Substitutions in a minibinder against a Bacteroidales DNA alkylation repair enzyme

The target is a DNA alkylation repair enzyme from Bacteroidales, or possibly one domain of it.

Target sequence: MDTFNDMQLVKRRLFAMRNGIIADVLRRGGSPFRIIFGVNLPQLAEIADGFGYNADLAERLWQNCTTRESMLIAPMLYPRDEFTVELARRWVSEVPSAEVADVLCHRLLRHRPFAWELASELLGEESDMARYTGLRLMFNMLYQRPAETLEKAEKELARDCSLTSPVAAIMVAECRELL

Starting binder sequence: MSEAERITRFAYRFFPDGDRQVLLRYVSGPVRGDPEYRRSVHRLLDNQFRYYRRLSEEGDIDDFEDFKEGYRLARRL

Here is the predicted structure of the unmutated complex.
């Protein structure tokens, strides 16, 4: 199967581009992954460009949840028009870190017509990571609805949640400057 | 608003958490004296610039001017 070959090629590119100093910074910063290569997001985007859109490869990379860079590339490879809201809910429920949420939102979720409704739904959930993901998704759409985004960010900031408060505070400041 | 606050907002807006922490550690800390770390940060910034430029050229984003403002501030460090 060509997907098995592509998985190995991705791993070879990650190994070739590895950065131990950055991997140590990420680990000490709380990254939960067993394997961290230390490859930055623009470099991961270059790897993704070399493979092109491929839903099977993207899902396989997403399921390789022991490797940071595997989960980060996956949103870059899933064909946007095929990414249903049902699949989005599943992937969001499987997000292990704020970094994965950030990339999932920016590379995939913000392009979907259900993005605002999903973000609103997520901000109502008990899971801190789900609310973080919803907040980040709204931040990616900041110019579209700055007043509504401000209201949601202020509500989340009032929770005093350690995961969401730093981003929420920035979003409040950004929204106020737009309004 | 201070330059540090502007760079912090830039990092939160345009970088996912992992790359964001790499950048913020450089802005705030003793790692500035480490040439290998500086090289990694400059590579991150320059690669992110090329990436956002491509997204802007493709019509995928509408905030590249905001990105460029933050990039200029951060790259000077």
């Amino acid at each position: 199967m060509d997907t098995f070959n592509d998985m190995q090629l991705v791993k070879r590119r990650l190994f070739a581009m590895r950065n131990g100093i950055i991997a140590d910074v990420l680990r000490r910063g709380g990254s939960p992954f067993r394997i961290i290569f230390g490859v930055n997001l623009p470099q991961l985007a270059e790897i993704a460009d070399g493979f092109g859109y491929n839903a099977d490869l993207a899902e396989r990379l997403w399921q390789n949840c022991t490797t940071r860079e595997s989960m980060l590339i996956a949103p870059m490879l899933y064909p946007r028009d095929e990414f249903t809201v049902e699949l989005a809910r599943r992937w969001v429920s499987e997000v292990p870190s704020a970094e994965v949420a950030d990339v999932l939102c920016h590379r995939l979720l913000r392009h979907r017509p259900f993005a605002w409704e999903l973000a609103s739904e997520l901000l109502g959930e008990e899971s801190d990571m789900a609310r973080y993901t919803g907040l980040r998704l709204m931040f990616n759409m900041l110019y579209q609805r700055p007043a509504e985004t401000l209201e949601k960010a202020e509500k989340e900031l009032a929770r005093d949640c350690s995961l969401t408060s730093p981003v929420a505070a920035i979003m409040v400041a950004e929204c106020r400057e737009l309004l | 608003m201070s330059e540090a606050e502007r760079i912090t907002r830039f990092a939160y807006r345009f970088f996912p958490d992992g790359d964001r922490q790499v950048l913020l550690r450089y802005v705030s800390g003793p790692v500035r004296g480490d040439p290998e770390y500086r090289r990694s940060v400059h590579r991150l910034l320059d690669n992110q610039f090329r990436y956002y430029r491509r997204l802007s050229e493709e019509g995928d984003i509408d905030d590249f001017e905001d990105f460029k403002e933050g990039y200029r501030l951060a790259r000077r460090l």

All structures and outcomes here are computational predictions, not experimental measurements.

Trial 1. D66E lengthens an acidic residue in binder helix 4 that hydrogen bonds to target Y143. The calculation favors the substitution, and this design becomes the current lead. Glutamate keeps the hydrogen bond, and binder D62 joins it against Y143, while binder D60 loses its links to target R80 and R110 in this model. The contacts do not clearly explain the gain, though glutamate generally suits a helix better than aspartate does.

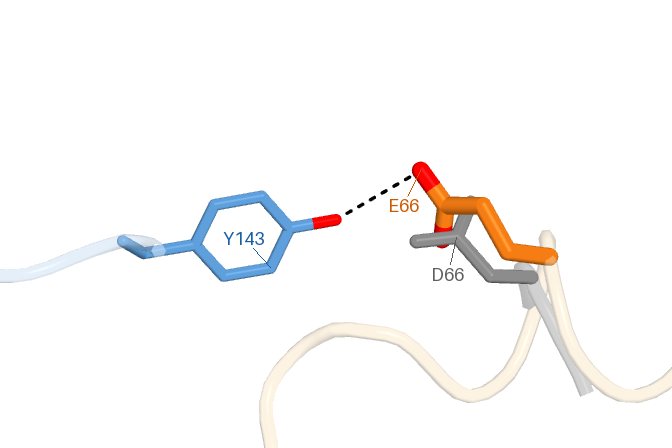
D66E beside target Y143, with the old side chain in gray, the new one in orange and the target in blue. Here and below, any dashes link polar atoms that lie close in one sampled model; the text goes by what most predictions agree on, which may be fewer bonds.

Trial 2. S40N and Q48H both fall in binder helix 3, where S40 hydrogen bonds to target N19 and touches I22, and Q48 rests on target P42. The pair brings a predicted gain and is carried forward with D66E in the current lead. Binder N40 keeps both of the serine's contacts, while H48 and binder Y51 now each lie against target L41 and P42. Fuller coverage of that nonpolar patch may be the reason, but neither substitution can be credited alone.

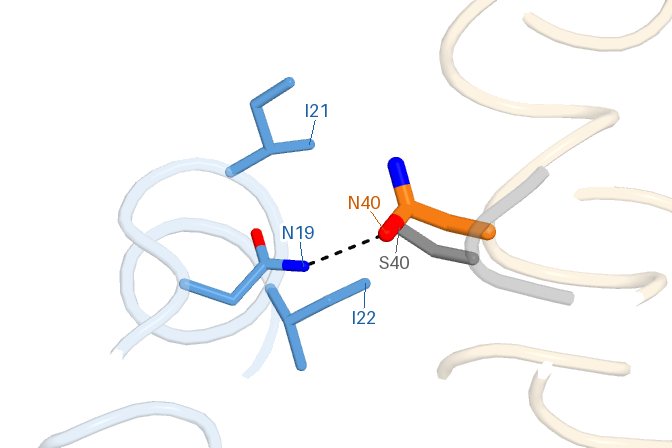
S40N with target N19, I21 and I22.

Trial 3. R20E and D60L alter two charged binder residues. In the current lead, R20 in helix 2 forms a salt bridge with target D102 and a hydrogen bond with Y132, close to R136. D60, in a loop, has its salt bridges to target R80 and R110 again, plus a backbone hydrogen bond to R110. The pair is strongly disfavored by the calculation and is dropped. E20 finds no lasting partner, and L60 only rests on target H111. Placing an acid near target D102 and removing one from between two arginines are both plausible causes.

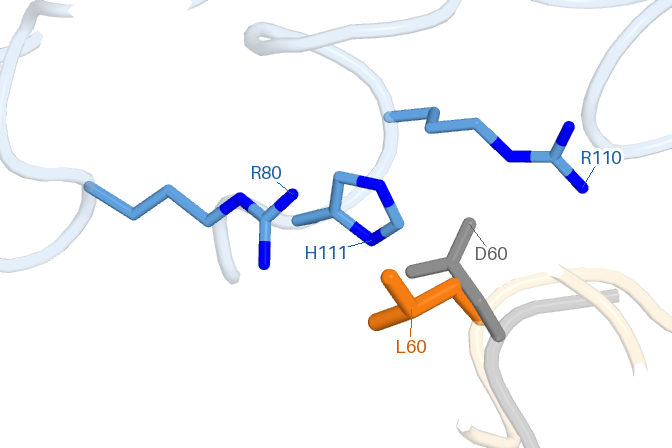
D60L with target R80, R110 and H111.

Trial 4. N40T and N47Q change binder helix 3, where N40 hydrogen bonds to target N19 and touches I22, and N47 lies against target P42. The prediction is essentially unchanged, so the current lead stays. T40 retains only the I22 contact, while Q47 stays on P42 and adds a hydrogen bond to the target's N40. One hydrogen bond may offset the other, or neither may matter much.

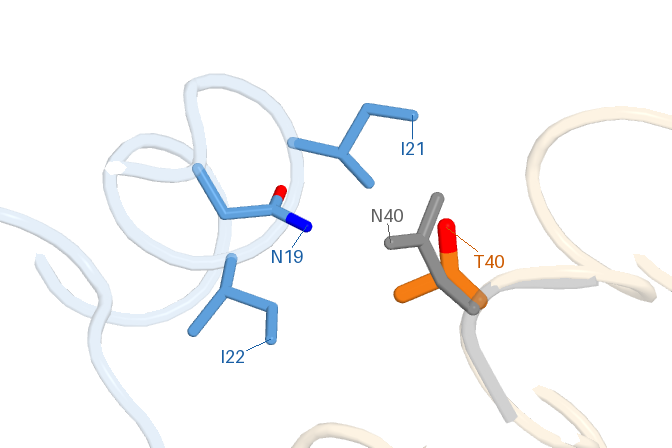
N40T with target N19, I21 and I22.

Trial 5. R25Y and Y37H act on the same part of the target. R25, in binder helix 2, touches target V25 near the like-charged R28, and Y37, in helix 3, covers target I21 and V25. The calculation has no clear preference, and neither substitution is kept. Y25 holds the V25 contact, H37 reaches only I21, and binder D19 gains a salt bridge to target R68. Relief of charge repulsion may balance the reduced nonpolar coverage.

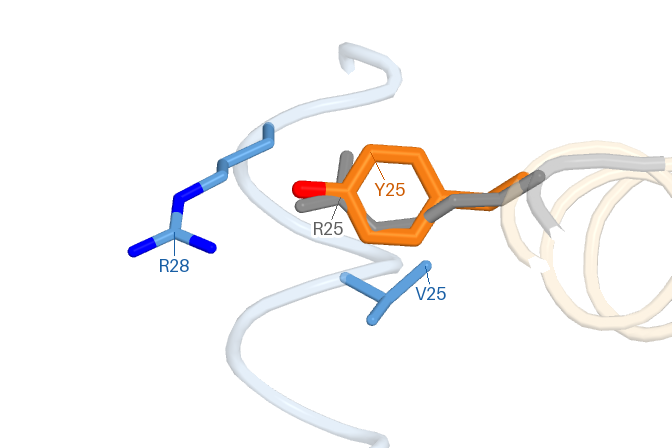
R25Y with target V25 and R28.

Trial 6. L55V shortens a residue in binder helix 3 that only grazes target H106. There is neither a predicted gain nor a loss, and leucine stays. Valine has no consistent contact with the target, while binder Y51 picks up H106 and gives up target L41. The leucine probably contributes too little at the interface to be missed.

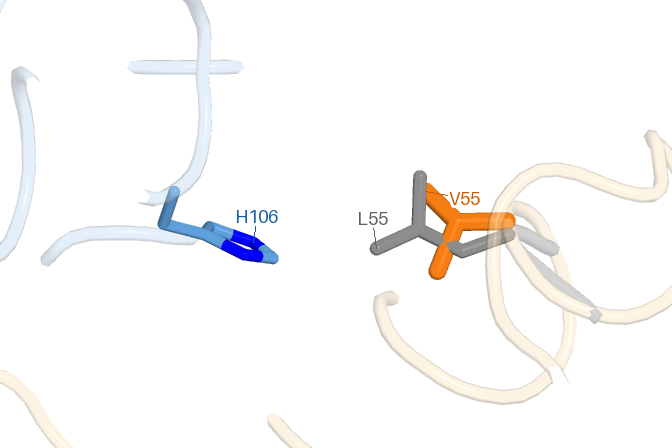
L55V near target H106.

Trial 7. E36K reverses the charge of a residue in binder helix 3 that leans on target I21. The calculation treats it as neutral, and it is set aside. Lysine makes the same contact. Isoleucine offers no charge to pair with, which likely explains why either sign is tolerated.

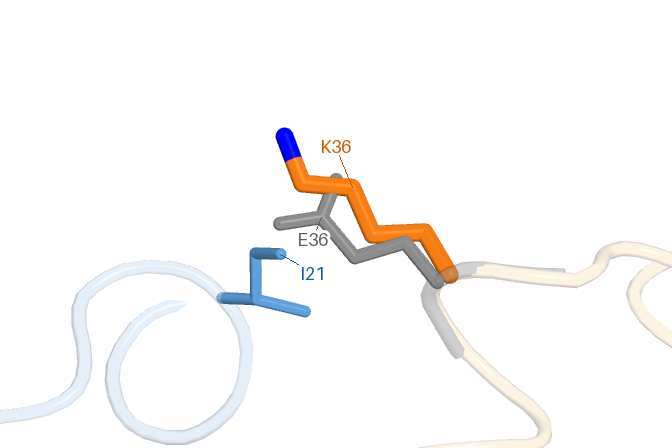
E36K beside target I21.

Trial 8. E66M replaces the binder's helix 4 glutamate that hydrogen bonds to target Y143. The design comes out level with the current lead, which keeps E66. Methionine just brushes Y143, and binder D62 loses its contact there too. The hydrogen bond thus appears dispensable, so the gain in trial 1 may owe more to helix preference, which methionine shares with glutamate.

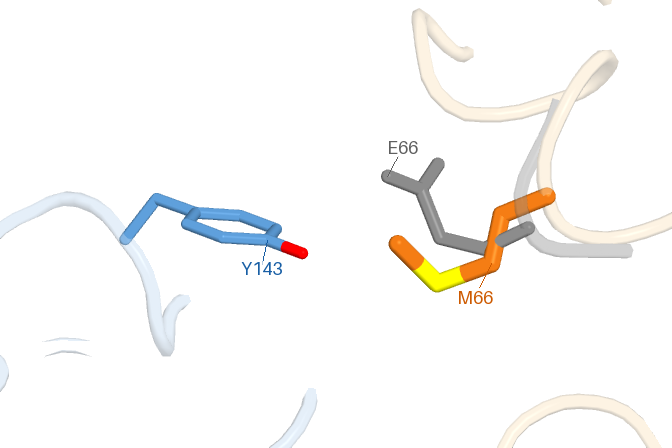
E66M beside target Y143.

Trial 9. Q21R puts a longer, positive side chain in binder helix 2, where glutamine rests against target G29. No real change is predicted, and glutamine is retained. Arginine keeps the contact and adds a hydrogen bond to the G29 backbone. Such a bond may do little more than replace one to water, at the price of restraining a flexible side chain.

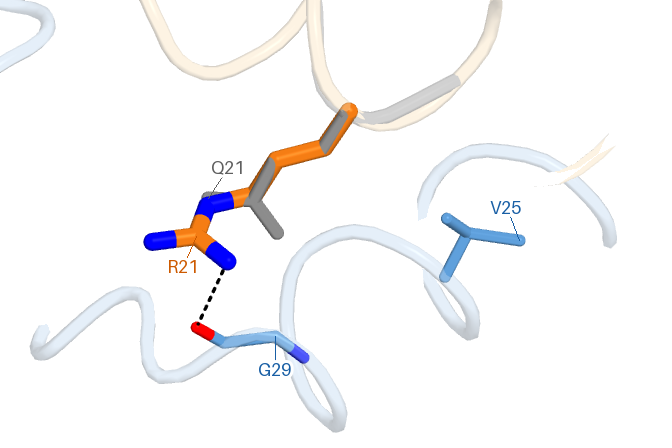
Q21R with target V25 and G29.

Trial 10. Y51F removes the hydroxyl from a ring in binder helix 3 that lies against target L41, P42 and A45 and hydrogen bonds to R107. The calculation neither favors nor disfavors it, leaving the current lead in place. Phenylalanine touches P42, A45 and R107, without the hydrogen bond or the L41 contact. The ring seems sufficient for this largely nonpolar spot.

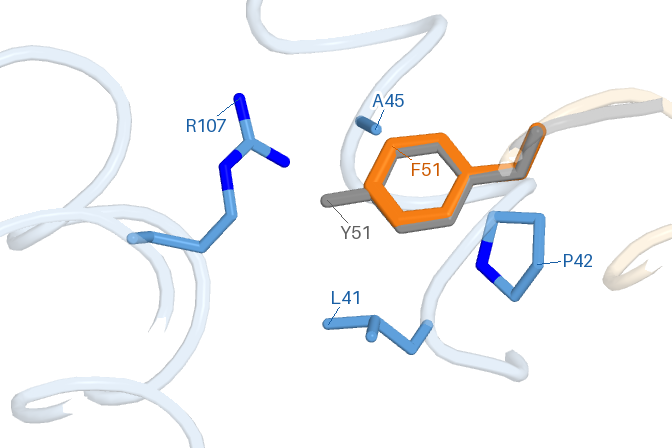
Y51F with target L41, P42, A45 and R107.

Trial 11. L44G strips the side chain from a position in binder helix 3 that contacts the target's N40. The predicted effect is negligible, and the substitution is not adopted. Glycine hardly reaches that asparagine, while the backbone of binder G18 gains a hydrogen bond to target E99. Leucine against a polar amide probably offers little hydrophobic benefit to lose.

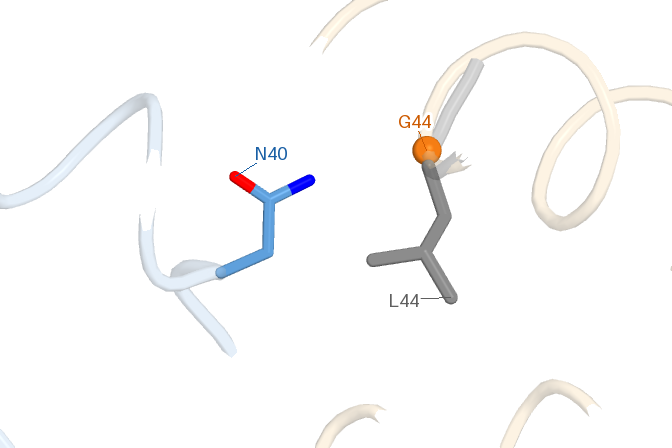
L44G near target N40.

Trial 12. R20Q neutralizes the binder's helix 2 arginine that pairs with target D102 and hydrogen bonds to Y132, near R136. The result is a computed tie, and R20 remains. Glutamine has only glancing contact with D102 and R136, and the bond from binder G18 to target E99 appears here too. Arginine's attraction to D102 may be offset by repulsion from R136. Losing the arginine is therefore unlikely by itself to explain trial 3, which leaves the acid at position 20, D60L, or both.

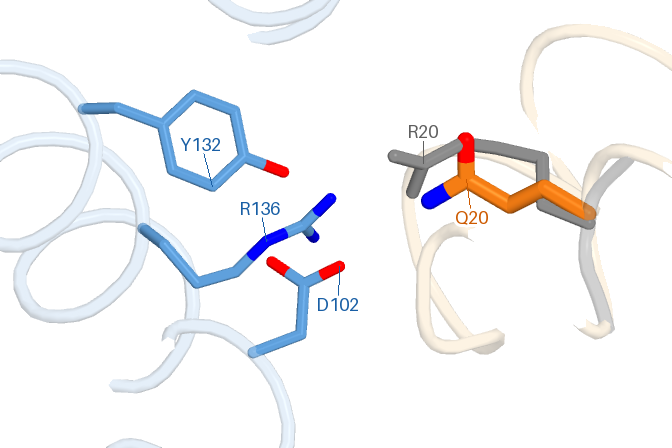
R20Q with target D102, Y132 and R136.

Trial 13. Y12V and I61V shrink two binder side chains. Y12, in helix 1, covers target P166, V167 and I170 and hydrogen bonds through its backbone to R136, while loop residue I61 skims target H106 and R110. The calculation finds little difference, and both are discarded. V12 loses only the P166 contact, and V61 remains marginal. The hydrogen bonds from binder R20 to target Y132 and from binder E66 to target Y143 also disappear. A small nonpolar group on V167 and I170 may be enough.

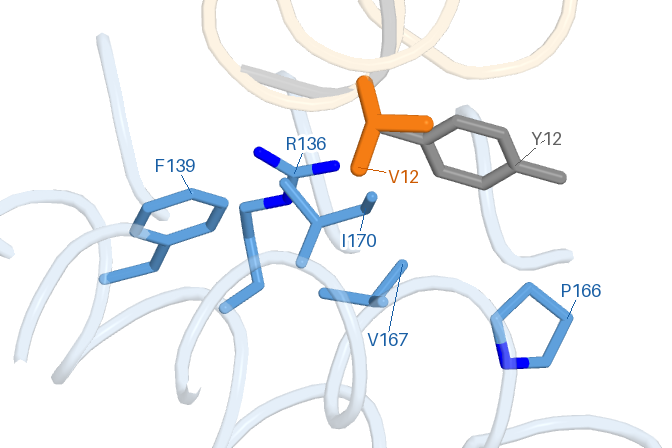
Y12V with target R136, F139, P166, V167 and I170.

Trial 14. E66L places a branched nonpolar residue where binder E66 hydrogen bonds to target Y143. Again no gain or loss is predicted, and the current lead stands. Leucine makes only faint contact with Y143, which loses binder D62 but gains packing from binder R13. Like methionine, leucine forms helices readily, consistent with helix preference mattering more here than the hydrogen bond.

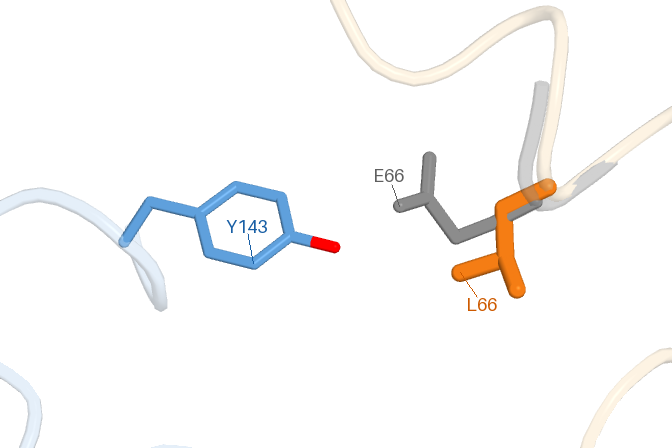
E66L beside target Y143.

Trial 15. R43H and D62E change a residue in binder helix 3 that grazes target N19 and a loop residue that rests on target Y143. Together they leave the prediction about where it was, and neither is carried forward. H43 lightly meets target N40 and Q43, E62 scarcely reaches Y143, and binder E66 loses its hydrogen bond. The affected contacts are probably peripheral.

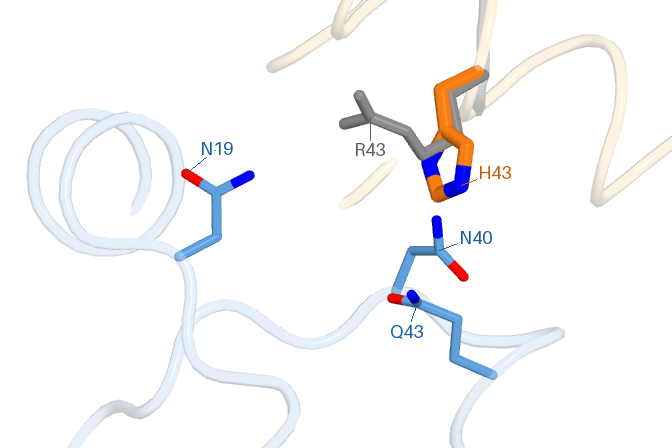
R43H with target N19, N40 and Q43.

Trial 16. E36Q and L44Q put amides in binder helix 3, where E36 touches target I21 and L44 touches target N40. The calculation is indifferent to the pair, so the current lead is unchanged. Each glutamine keeps its predecessor's contact. Together with trials 7 and 11, this suggests that neither position demands a particular chemistry.

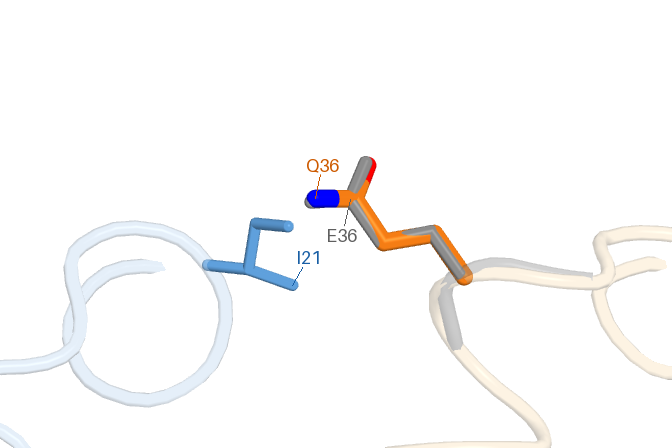
E36Q beside target I21.

Trial 17. E36I offers target I21 a nonpolar neighbor in place of the binder glutamate that lies against it. The predicted outcome is flat, and E36 stays. The new isoleucine makes only slight contact with I21. Its shorter, branched side chain may lack the reach to profit from the hydrophobic match.

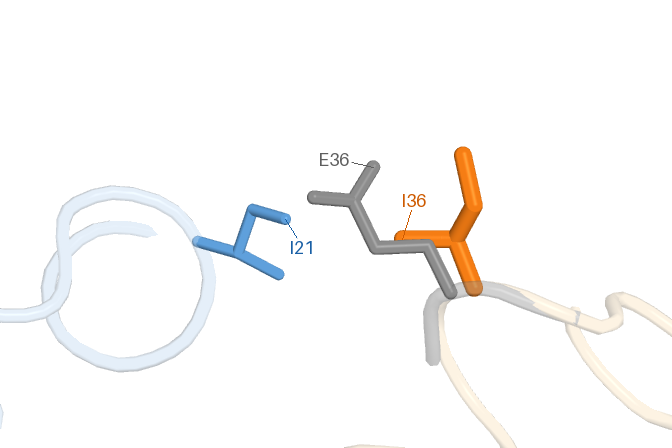
E36I near target I21.

Trial 18. E36D keeps the charge but shortens the binder side chain that touches target I21. This too is neutral in the calculation and is not kept. Aspartate makes no persistent contact with the target, suggesting that the contact from position 36 contributes little.

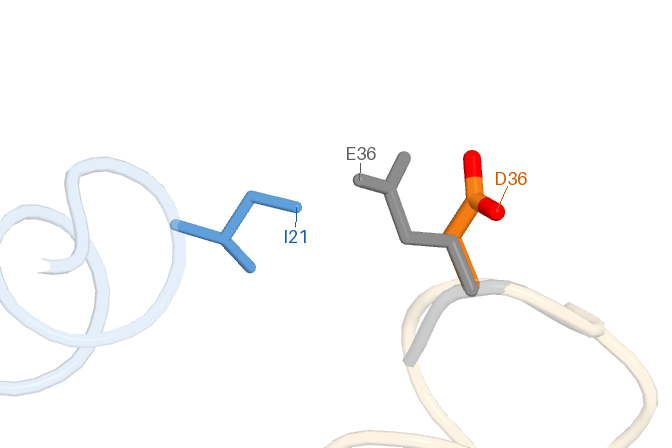
E36D near target I21.

The best design overall is the one from trial 2, carrying S40N, Q48H and D66E. It shows a large predicted gain over the starting binder, and its interface is modelled with confidence.

Final binder sequence: MSEAERITRFAYRFFPDGDRQVLLRYVSGPVRGDPEYRRNVHRLLDNHFRYYRRLSEEGDIDDFEEFKEGYRLARRL

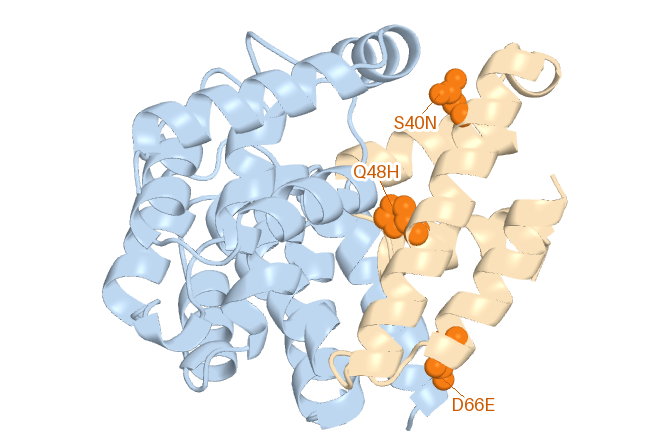
The whole final complex, with the target in pale blue, the binder in pale orange and the side chains that differ from the start as orange spheres.

Against this target, the predictions favor nonpolar coverage combined with matched charges. Binder H48 and an aromatic ring at 51, either tyrosine or phenylalanine, cover the patch around target L41 and P42. Histidine is favored in company with asparagine at binder position 40, beside target N19 and I22. Position 12 supplies a nonpolar side chain to target V167 and I170, and Y37 covers target I21 and V25. At binder position 66, near target Y143, glutamate is favored over aspartate, and methionine and leucine do about as well as glutamate.

In the model, binder R9 and R13 pair with target E174, R9 also reaches E177, and binder P16 and D17 sit against the surface around target V103 and E99. These positions are never varied, so their importance is untested. Binder positions 21, 36, 44 and 55 tolerate the substitutions tried, with no predicted gain.

The predictions favor keeping the acid at binder position 60, facing target R80 and R110, and arginine or neutral glutamine at position 20, facing target D102. The combination to avoid is an acid at 20 with a nonpolar residue at 60, which gives the only predicted loss, a large one, although the share due to each remains unknown.